A helical minibinder on the surface of Cmr5

The surface that this binder covers is built mainly from helices near the N-terminus of its target, the Thermofilum protein Cmr5, which is associated with the CRISPR type III-B/RAMP module. Leucine, methionine and valine side chains lie there among polar and charged ones. The binder is a helical protein of 73 residues.

Target sequence: MDLTGNIHRLLLEASRSLKSGVIDPQEFHKLGMVLLSTALLTEDNYFFVLSNTMYTLADALSSFLKVSSMPLSMEYRGKTEALIEEVKSELSHALQEIGEAISSGDKCRALLASSSMLRVSYRVNMLAETLKNVVVVGNQE

Starting binder sequence: SLKEEFDKAAEKAKKTGDIKDLKEALDVGLEMQDEIVEKYEEEDDKDSEEVRKKFMKDLKELAKLILKLLGWN

The two are predicted to dock like this:
Amino acid sequence: MDLTGNIHRLLLEASRSLKSGVIDPQEFHKLGMVLLSTALLTEDNYFFVLSNTMYTLADALSSFLKVSSMPLSMEYRGKTEALIEEVKSELSHALQEIGEAISSGDKCRALLASSSMLRVSYRVNMLAETLKNVVVVGNQE
Amino acid sequence: SLKEEFDKAAEKAKKTGDIKDLKEALDVGLEMQDEIVEKYEEEDDKDSEEVRKKFMKDLKELAKLILKLLGWN
Repeated sequence: MDLTGNIHRLLLEASRSLKSGVIDPQEFHKLGMVLLSTALLTEDNYFFVLSNTMYTLADALSSFLKVSSMPLSMEYRGKTEALIEEVKSELSHALQEIGEAISSGDKCRALLASSSMLRVSYRVNMLAETLKNVVVVGNQE
Repeated sequence: SLKEEFDKAAEKAKKTGDIKDLKEALDVGLEMQDEIVEKYEEEDDKDSEEVRKKFMKDLKELAKLILKLLGWN
């Protein structure tokens, strides 16, 4: 089994799925488990860092999509749609970069690309919290 | 024991292929790894080293199972 080649293929498939489809947090959770398993098999800890990035992102996207399905004002619906497009673009690019970096053995490049995925997760979490506050303020009162 | 919990969780994940069951097996495996680290810090003996080697082997077999179940050949 060629671990790096298969990981690269899976990352490219996820990248293409983002460009053409709906964001699916479970795909990132699966990538996290693949990378964690690779870290265990290779004993190379940078795969563990990449795995944690995928889990963090999966959780953020899950929370965001759940909140974004609630009734929202026109303004927040627009912000949600804009963020979704940014997420697709930025994550698709980062997945390609991580795959290429893993295939070339470039750990720094892989970790740098994963940091942009973490940045996406922070922005997703921030909007999700804003949406919760808008809905929660209306409901709590 | 954690080994018995791990064996059960790994077997269940093998049968179902469900991401929830795979996650449970990994969680138990990470608890096994934490137990292995604690045994090293206590500086036991040859038996402790043998237990560590067995746990690492079992954890790597789970890793192979996960890769196979998630679309690996």

In the starting complex, the binder's second helix lays I19, L22, K23 and L26 over target residues H29, K30, M33 and L36. Its third helix, from L59 to L70, runs along target K30, M33, V34, S37, L40 and L41, with a salt bridge from binder K60 to target E43. In the binder's C-terminal loop, W72 rests against target L3, N6, L10 and V34.

All structures and binding outcomes described here are computational estimates, and none has been measured. Each mutant is made from, and compared with, the best design up to that point, called the parent. Substitutions are always in the binder.

Mutant 1. L22R and A63N together are expected to reduce affinity. In the parent, L22 lies against target M33, and the small A63 fits against S37, L40 and L41. The mutant docks differently: R22 has no consistent partner, while N63 hydrogen-bonds to target S115 and touches L118, outside the original site. Both substitutions put larger, polar groups into largely nonpolar contacts, which plausibly disfavors the original pose, although their effects cannot be separated. The parent is retained.

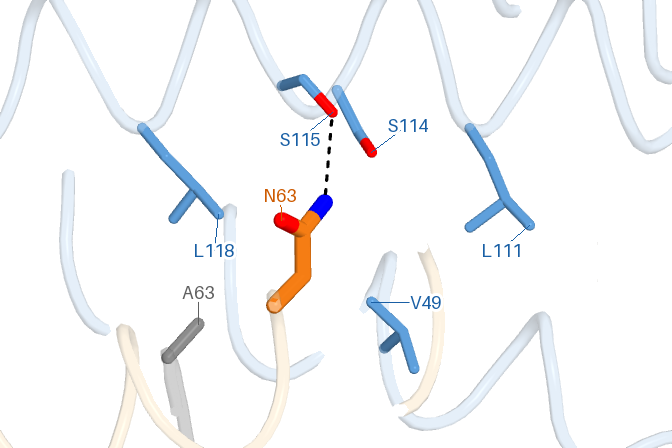
The A63N site near target S114, S115 and L118, with the earlier binder overlaid on the new pose; in the close-ups, old side chains are gray, new ones orange and target residues blue. These views use one predicted model apiece and draw its polar contacts as dashes; the text goes by what most predictions agree on, which may be fewer bonds.

Mutant 2. The pair I19Q and L26I is expected to lower affinity. On the second helix, I19 covers target K30 and M33, and L26 covers M33 and L36. No reliable docking emerges for the mutant, so its contacts cannot be described. Glutamine brings an amide into a nonpolar contact, and isoleucine branches closer to the backbone than leucine does. Either could disturb the fit around target M33, and neither is kept.

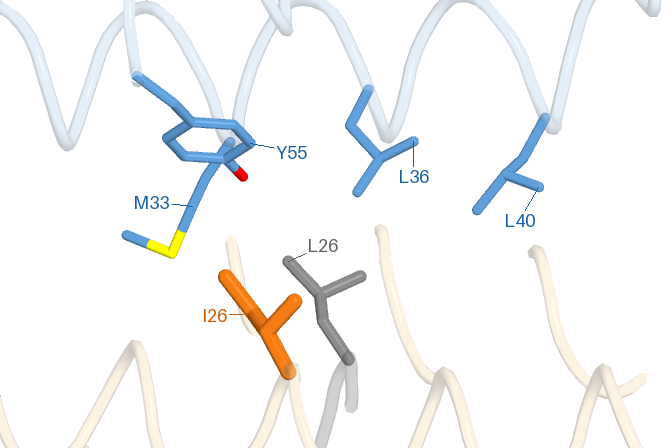
L26I beside target M33, L36, L40 and Y55, with the mutant overlaid on the earlier design's pose.

Mutant 3. With K23V, a large reduction in affinity is expected. K23 extends from the second helix to lie against target H29, whereas the valine mutant has no dependable placement on the target. Lysine offers a long, flexible chain with an end that is comfortable in water. Valine has neither feature and is also less suited to a helix, any of which may contribute. K23 stays.

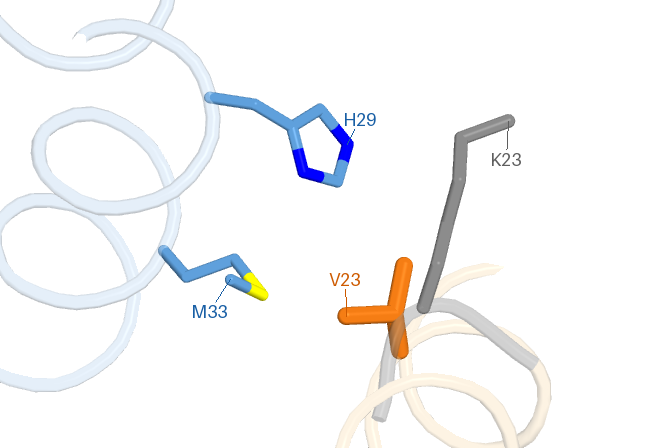
K23V with target H29 and M33.

Mutant 4. Combining I19L with W72A is expected to enhance affinity. L19 keeps the contact that isoleucine makes with target M33. At position 72, the indole's packing against target L3, N6, L10 and V34 gives way to a hydrogen bond between the binder backbone and N6. Elsewhere, binder L67 reaches target L3, and binder L26 trades its contact with M33 for one with L40. Removing the bulky ring may let the loop and the end of the third helix settle more comfortably, but the gain cannot be assigned to either substitution alone. This double mutant becomes the parent.

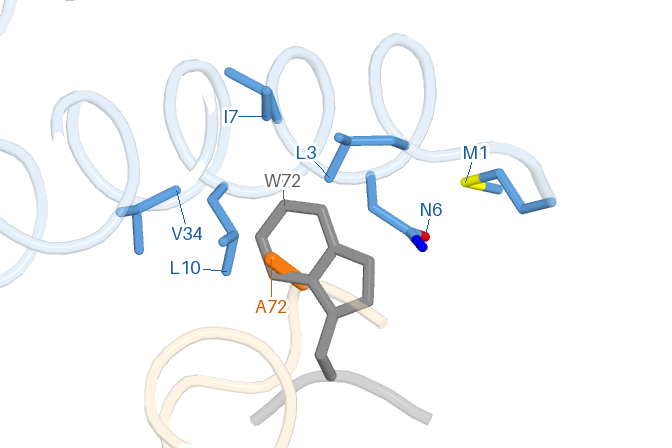
W72A among target M1, L3, N6, I7, L10 and V34.

Mutant 5. L70D is expected to reduce affinity sharply. Near the end of the third helix, L70 sits against target M33, V34 and K30, and with aspartate there the complex cannot be modelled with confidence. A nearby lysine might seem to invite an acidic partner, but the methionine, the valine and the lysine's own hydrocarbon stem form a nonpolar surface. The likely problem is the loss of leucine's packing, compounded by the cost of taking a carboxylate out of water. The substitution is discarded.

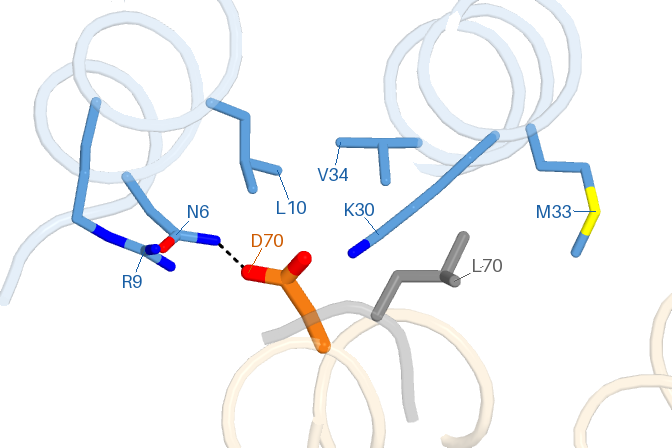
L70D with target K30, M33 and V34, along with N6, R9 and L10.

Mutant 6. K64M is expected to leave affinity about the same. Both lysine and methionine at this third-helix position lean on target L41. The contact probably relies on the unbranched stem that the two share, with little role for the terminal charge. The parent keeps K64.

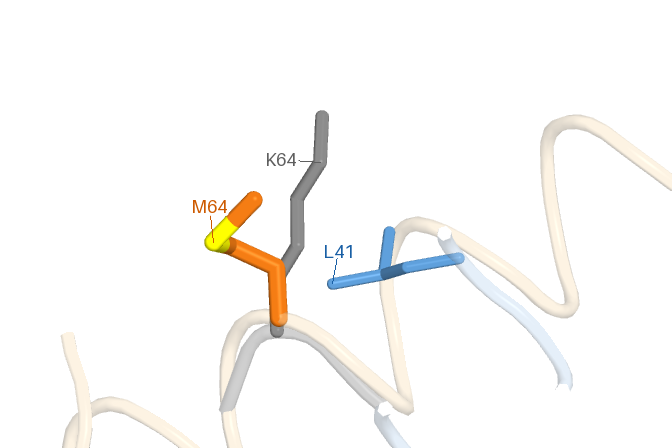
K64M next to target L41.

Mutant 7. An enhancement in affinity is expected from I66T. In the parent, I66 on the third helix touches target M33 and S37, and threonine touches the same residues. Binder L59 regains its contact with target L40, while binder L26 loses its own. Threonine keeps the branched shape of isoleucine in a smaller, partly polar form, which may suit a spot between a methionine and a serine. No new hydrogen bond appears, however, and the contacts do not fully explain the gain. T66 is carried forward in the new parent.

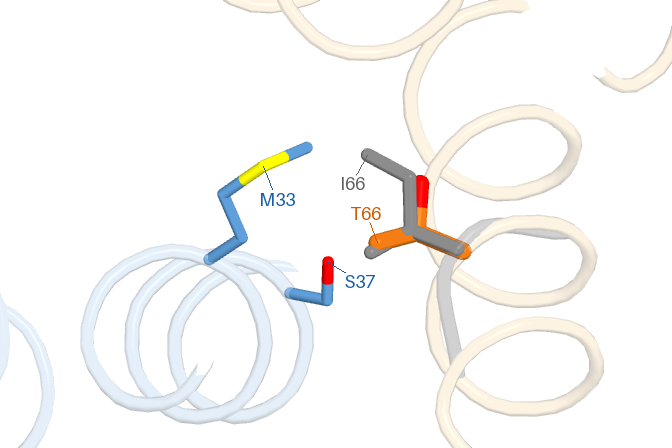
I66T against target M33 and S37.

Mutant 8. For K54A, little change in affinity is expected. Position 54 is on the third helix, and neither side chain makes a lasting contact with the target. The pose nevertheless shifts: binder L19 moves from target K30 and M33 to R9 and L10, binder K23 leaves H29, and the backbone of binder G17 hydrogen-bonds to R9. Nothing local accounts for this movement, which suggests that the model allows more than one placement of similar quality. The parent is unchanged.

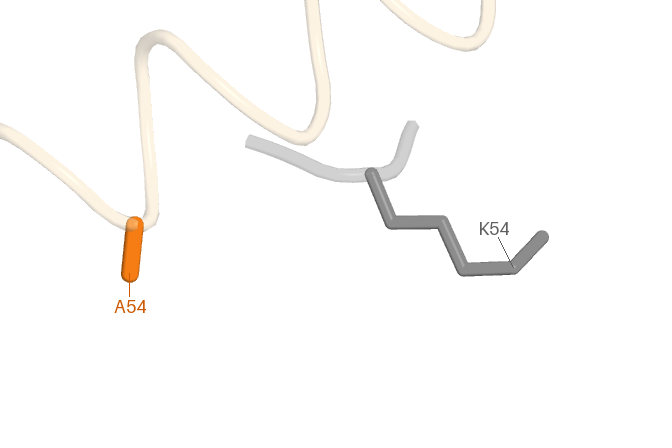
K54A, with the earlier binder overlaid on the new pose and no target residue near enough to draw.

Mutant 9. K23Q is expected to have essentially no effect on affinity. K23 in this parent lies across target H29 and M33. Glutamine preserves that packing and adds hydrogen bonds to target Q26 and H29. A positive charge thus seems dispensable when another long, polar side chain takes its place. The added bonds bring no evident benefit, perhaps because they only replace bonds to water. Lysine remains in the parent.

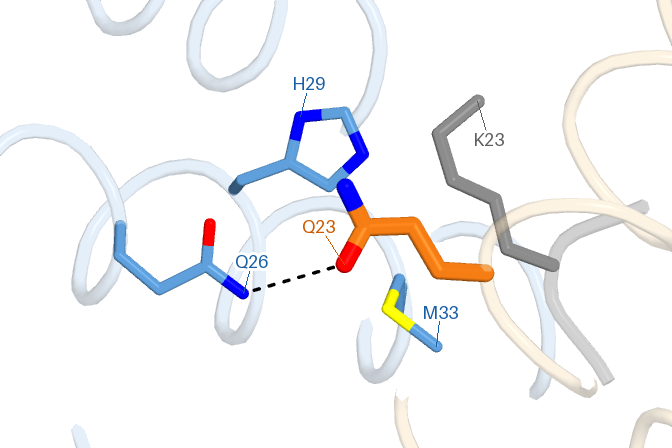
Q23 replacing K23 beside target Q26, H29 and M33.

Mutant 10. Affinity is expected to fall greatly with G71Q. G71 begins the C-terminal loop, and its backbone hydrogen-bonds to target R9. Glutamine loses this bond and touches target L3 instead. The binder shifts, so that its L19 and K23 leave target K30, M33 and H29; L19 meets target E13, and K23 forms salt bridges with E13 and E27. Glycine readily adopts backbone angles that are strained for other residues, and the turn out of the helix may depend on this. The new salt bridges do not rescue the mutant, and G71 is retained.

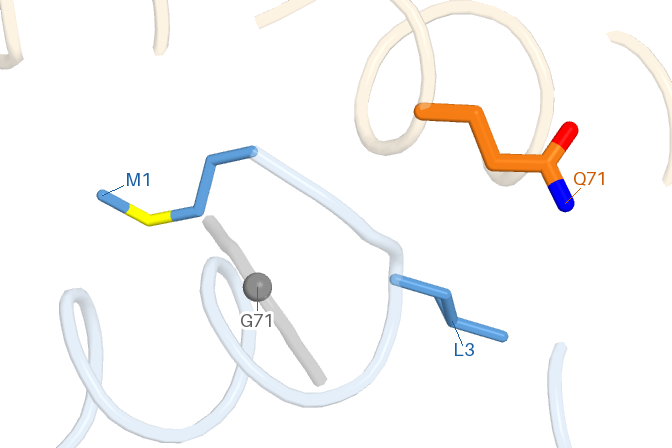
G71Q near target M1 and L3, with the earlier binder overlaid on the new pose.

Mutant 11. L59Y is expected to enhance affinity. Tyrosine, like leucine, packs from the third helix onto target L40, and binder L26 and L70 both regain contact with target M33. The aromatic ring offers a broader face to L40, and its hydroxyl can tolerate exposure to water. The changes at M33 suggest that the two helices also seat a little better as a whole. The tyrosine mutant takes over as parent.

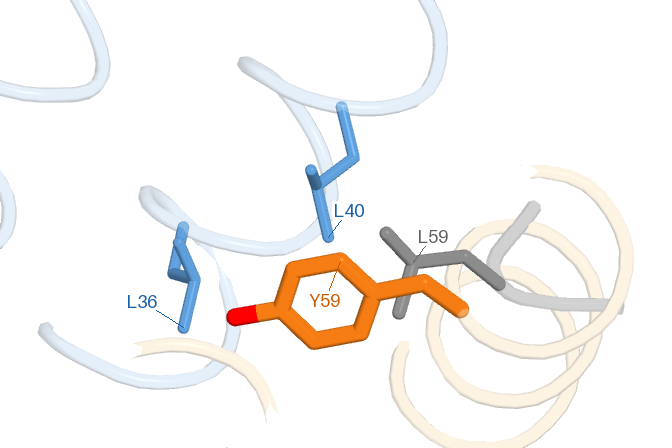
L59Y beside target L36 and L40.

Mutant 12. No appreciable change in affinity is expected for A10S. This position is on the first helix, where neither alanine nor serine engages the target. Binder L70 loses its contact with target M33, apparently at little cost. A neutral result is reasonable for so small a change away from the interface, and A10 is kept.

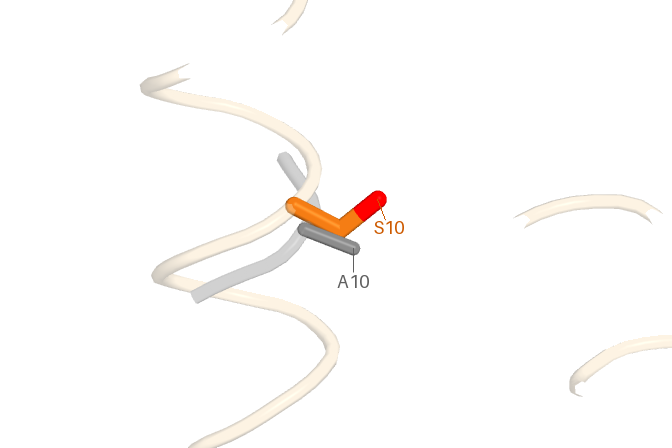
A10S, which has no target residue within drawing distance.

Mutant 13. Made together, L19I and L22M are expected to reduce affinity. The parent's L19 covers target K30 and M33, while L22 only grazes M33. In the mutant the pose shifts, placing I19 on target R9, L10 and E13, and M22 on N6 and L10. Binder K23 leaves H29 and M33 for a salt bridge with target E13, and binder L30 loses target L36. Both substitutions preserve nonpolar character, so side-chain shape may matter on this helix. Although one of them restores the starting isoleucine, the pairing prevents a verdict on it alone. Both leucines stay.

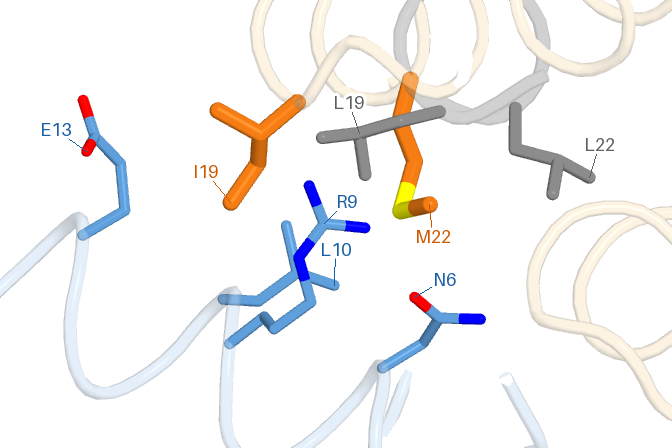
L19I and L22M near target N6, R9, L10 and E13, with the earlier binder overlaid on the new pose.

Mutant 14. N73Y is expected to cause a large loss of affinity. The binder's terminal asparagine only brushes target M1 and N6, and tyrosine finds no stable partner. The pose shifts, with binder L19 moving from target M33 to R9 and L10, binder G17 bonding through its backbone to R9, and binder K23 losing H29 and M33. A large ring may be hard to accommodate beside the target's N-terminus. The contacts leave the size of the loss unexplained, since a similar shift in mutant 8 has little effect. The parent stands.

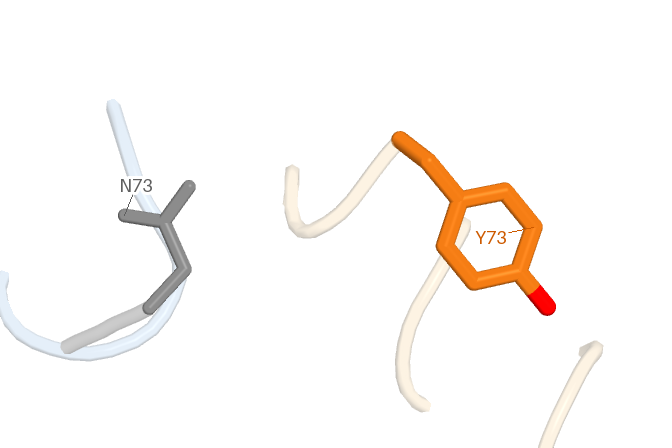
N73Y, with the earlier binder overlaid on the new pose and no target residue close enough to show.

Mutant 15. With A72V, affinity is expected to hold roughly steady. Alanine contributes a backbone hydrogen bond to target N6, whereas valine packs against L10 and V34, recovering part of the surface covered by the original tryptophan. The N6 bond is no longer seen, nor is the contact of binder L70 with target M33. These gains and losses may cancel, leaving room for either small nonpolar residue. Alanine is retained.

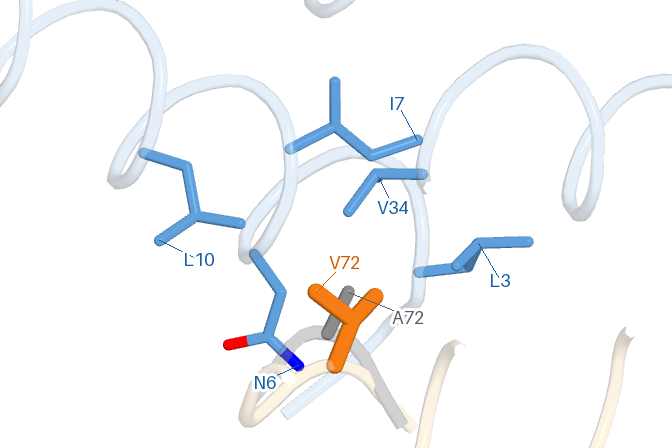
A72V among target L3, N6, I7, L10 and V34.

Mutant 16. A steep reduction in affinity is expected with N73M. In place of asparagine's light touch on target M1 and N6, methionine forms a backbone-to-backbone hydrogen bond with M1. The binder again shifts: its L19 goes from target M33 to R9 and E13, its G17 backbone bonds to R9, and its K23 leaves H29 and M33. Taken with N73Y, this suggests that the terminus disfavors larger, more hydrophobic side chains, although the contacts do not show why. N73 stays.

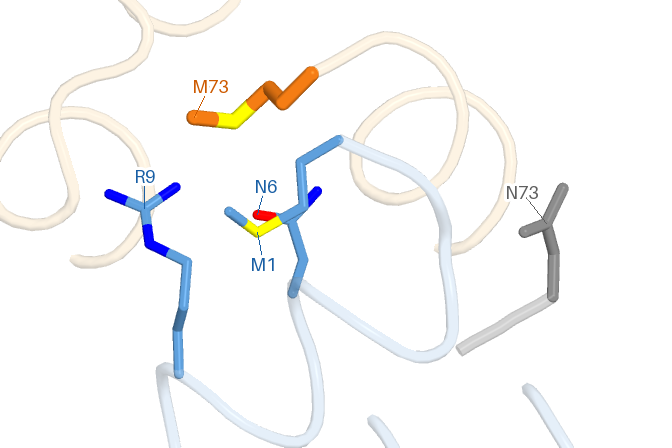
N73M near target M1, N6 and R9, with the earlier binder overlaid on the new pose.

Mutant 17. K23L is expected to reduce affinity greatly. Leucine touches target H29 and M33 just as lysine does, so the contacts alone give no explanation. Across the substitutions at this position, glutamine is tolerated while valine and leucine fare badly. The pattern suggests that the site prefers a long, flexible stem with a polar tip to a branched hydrocarbon. The parent keeps its lysine.

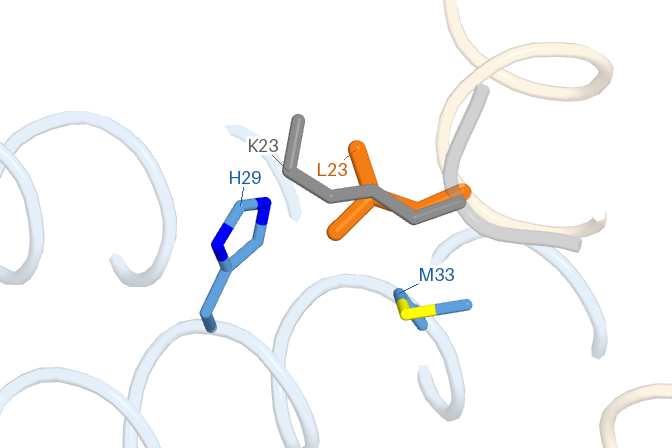
K23L against target H29 and M33.

Mutant 18. L70A is expected to lower affinity. Where leucine packs firmly on target K30, M33 and V34, alanine makes only glancing contact with L10, K30 and V34. Alanine suits a helix and carries no charge, so the loss most likely reflects missing nonpolar bulk. The aspartate in mutant 5, made on an earlier parent, both shortens the side chain and adds a charge, consistent with its heavier penalty. L70 is retained.

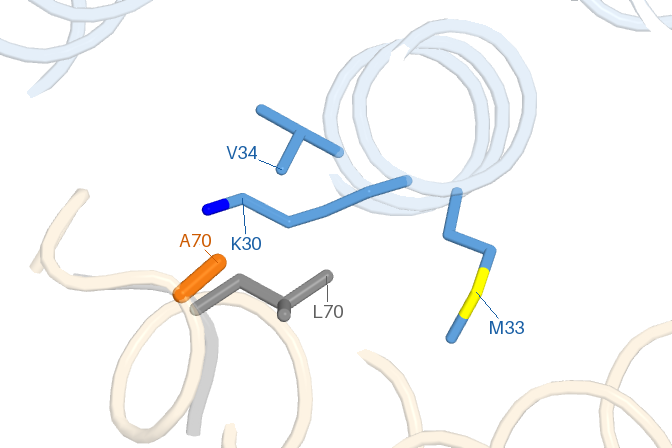
L70A facing target K30, M33 and V34.

The best design overall is mutant 11, which carries I19L, L59Y, I66T and W72A. Its interface is modelled with confidence, and its affinity is expected to be much higher than that of the starting binder.

Final binder sequence: SLKEEFDKAAEKAKKTGDLKDLKEALDVGLEMQDEIVEKYEEEDDKDSEEVRKKFMKDYKELAKLTLKLLGAN

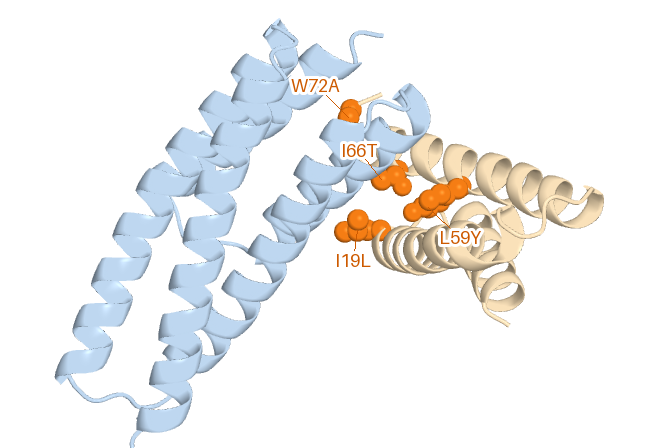
The whole final complex, with the target in pale blue, the binder in pale orange and the side chains that differ from the start as orange spheres.

On this target, the predictions favor a binder that covers the mostly nonpolar strip of M33, V34, L36, L40 and L41 with two helices. From the second helix, L19, L26 and L30 supply aliphatic packing over target K30, M33 and L36, and position 23 does best with a long, polar-ended lysine or glutamine across target H29 and M33. On the third helix, the favored design has tyrosine at 59 against target L40, a small alanine at 63, threonine at 66 by target M33 and S37, and leucines at 67 and 70 over target V34 and its neighbors. Binder K60 pairs with target E43, while either lysine or methionine at 64 serves against target L41. In the loop, the predictions favor glycine at 71, whose backbone bonds to target R9, followed by alanine or valine at 72 and asparagine at 73.

They disfavor a charged or shortened side chain at 70, valine or leucine at 23, glutamine in place of G71, and large hydrophobic residues at 73. The paired substitutions at 22 and 63, at 19 and 26, and at 19 and 22 also fare worse, though the responsible member of each pair is unknown. Added hydrogen bonds and salt bridges do not by themselves raise predicted affinity here, and the favored designs keep both helices seated around target M33.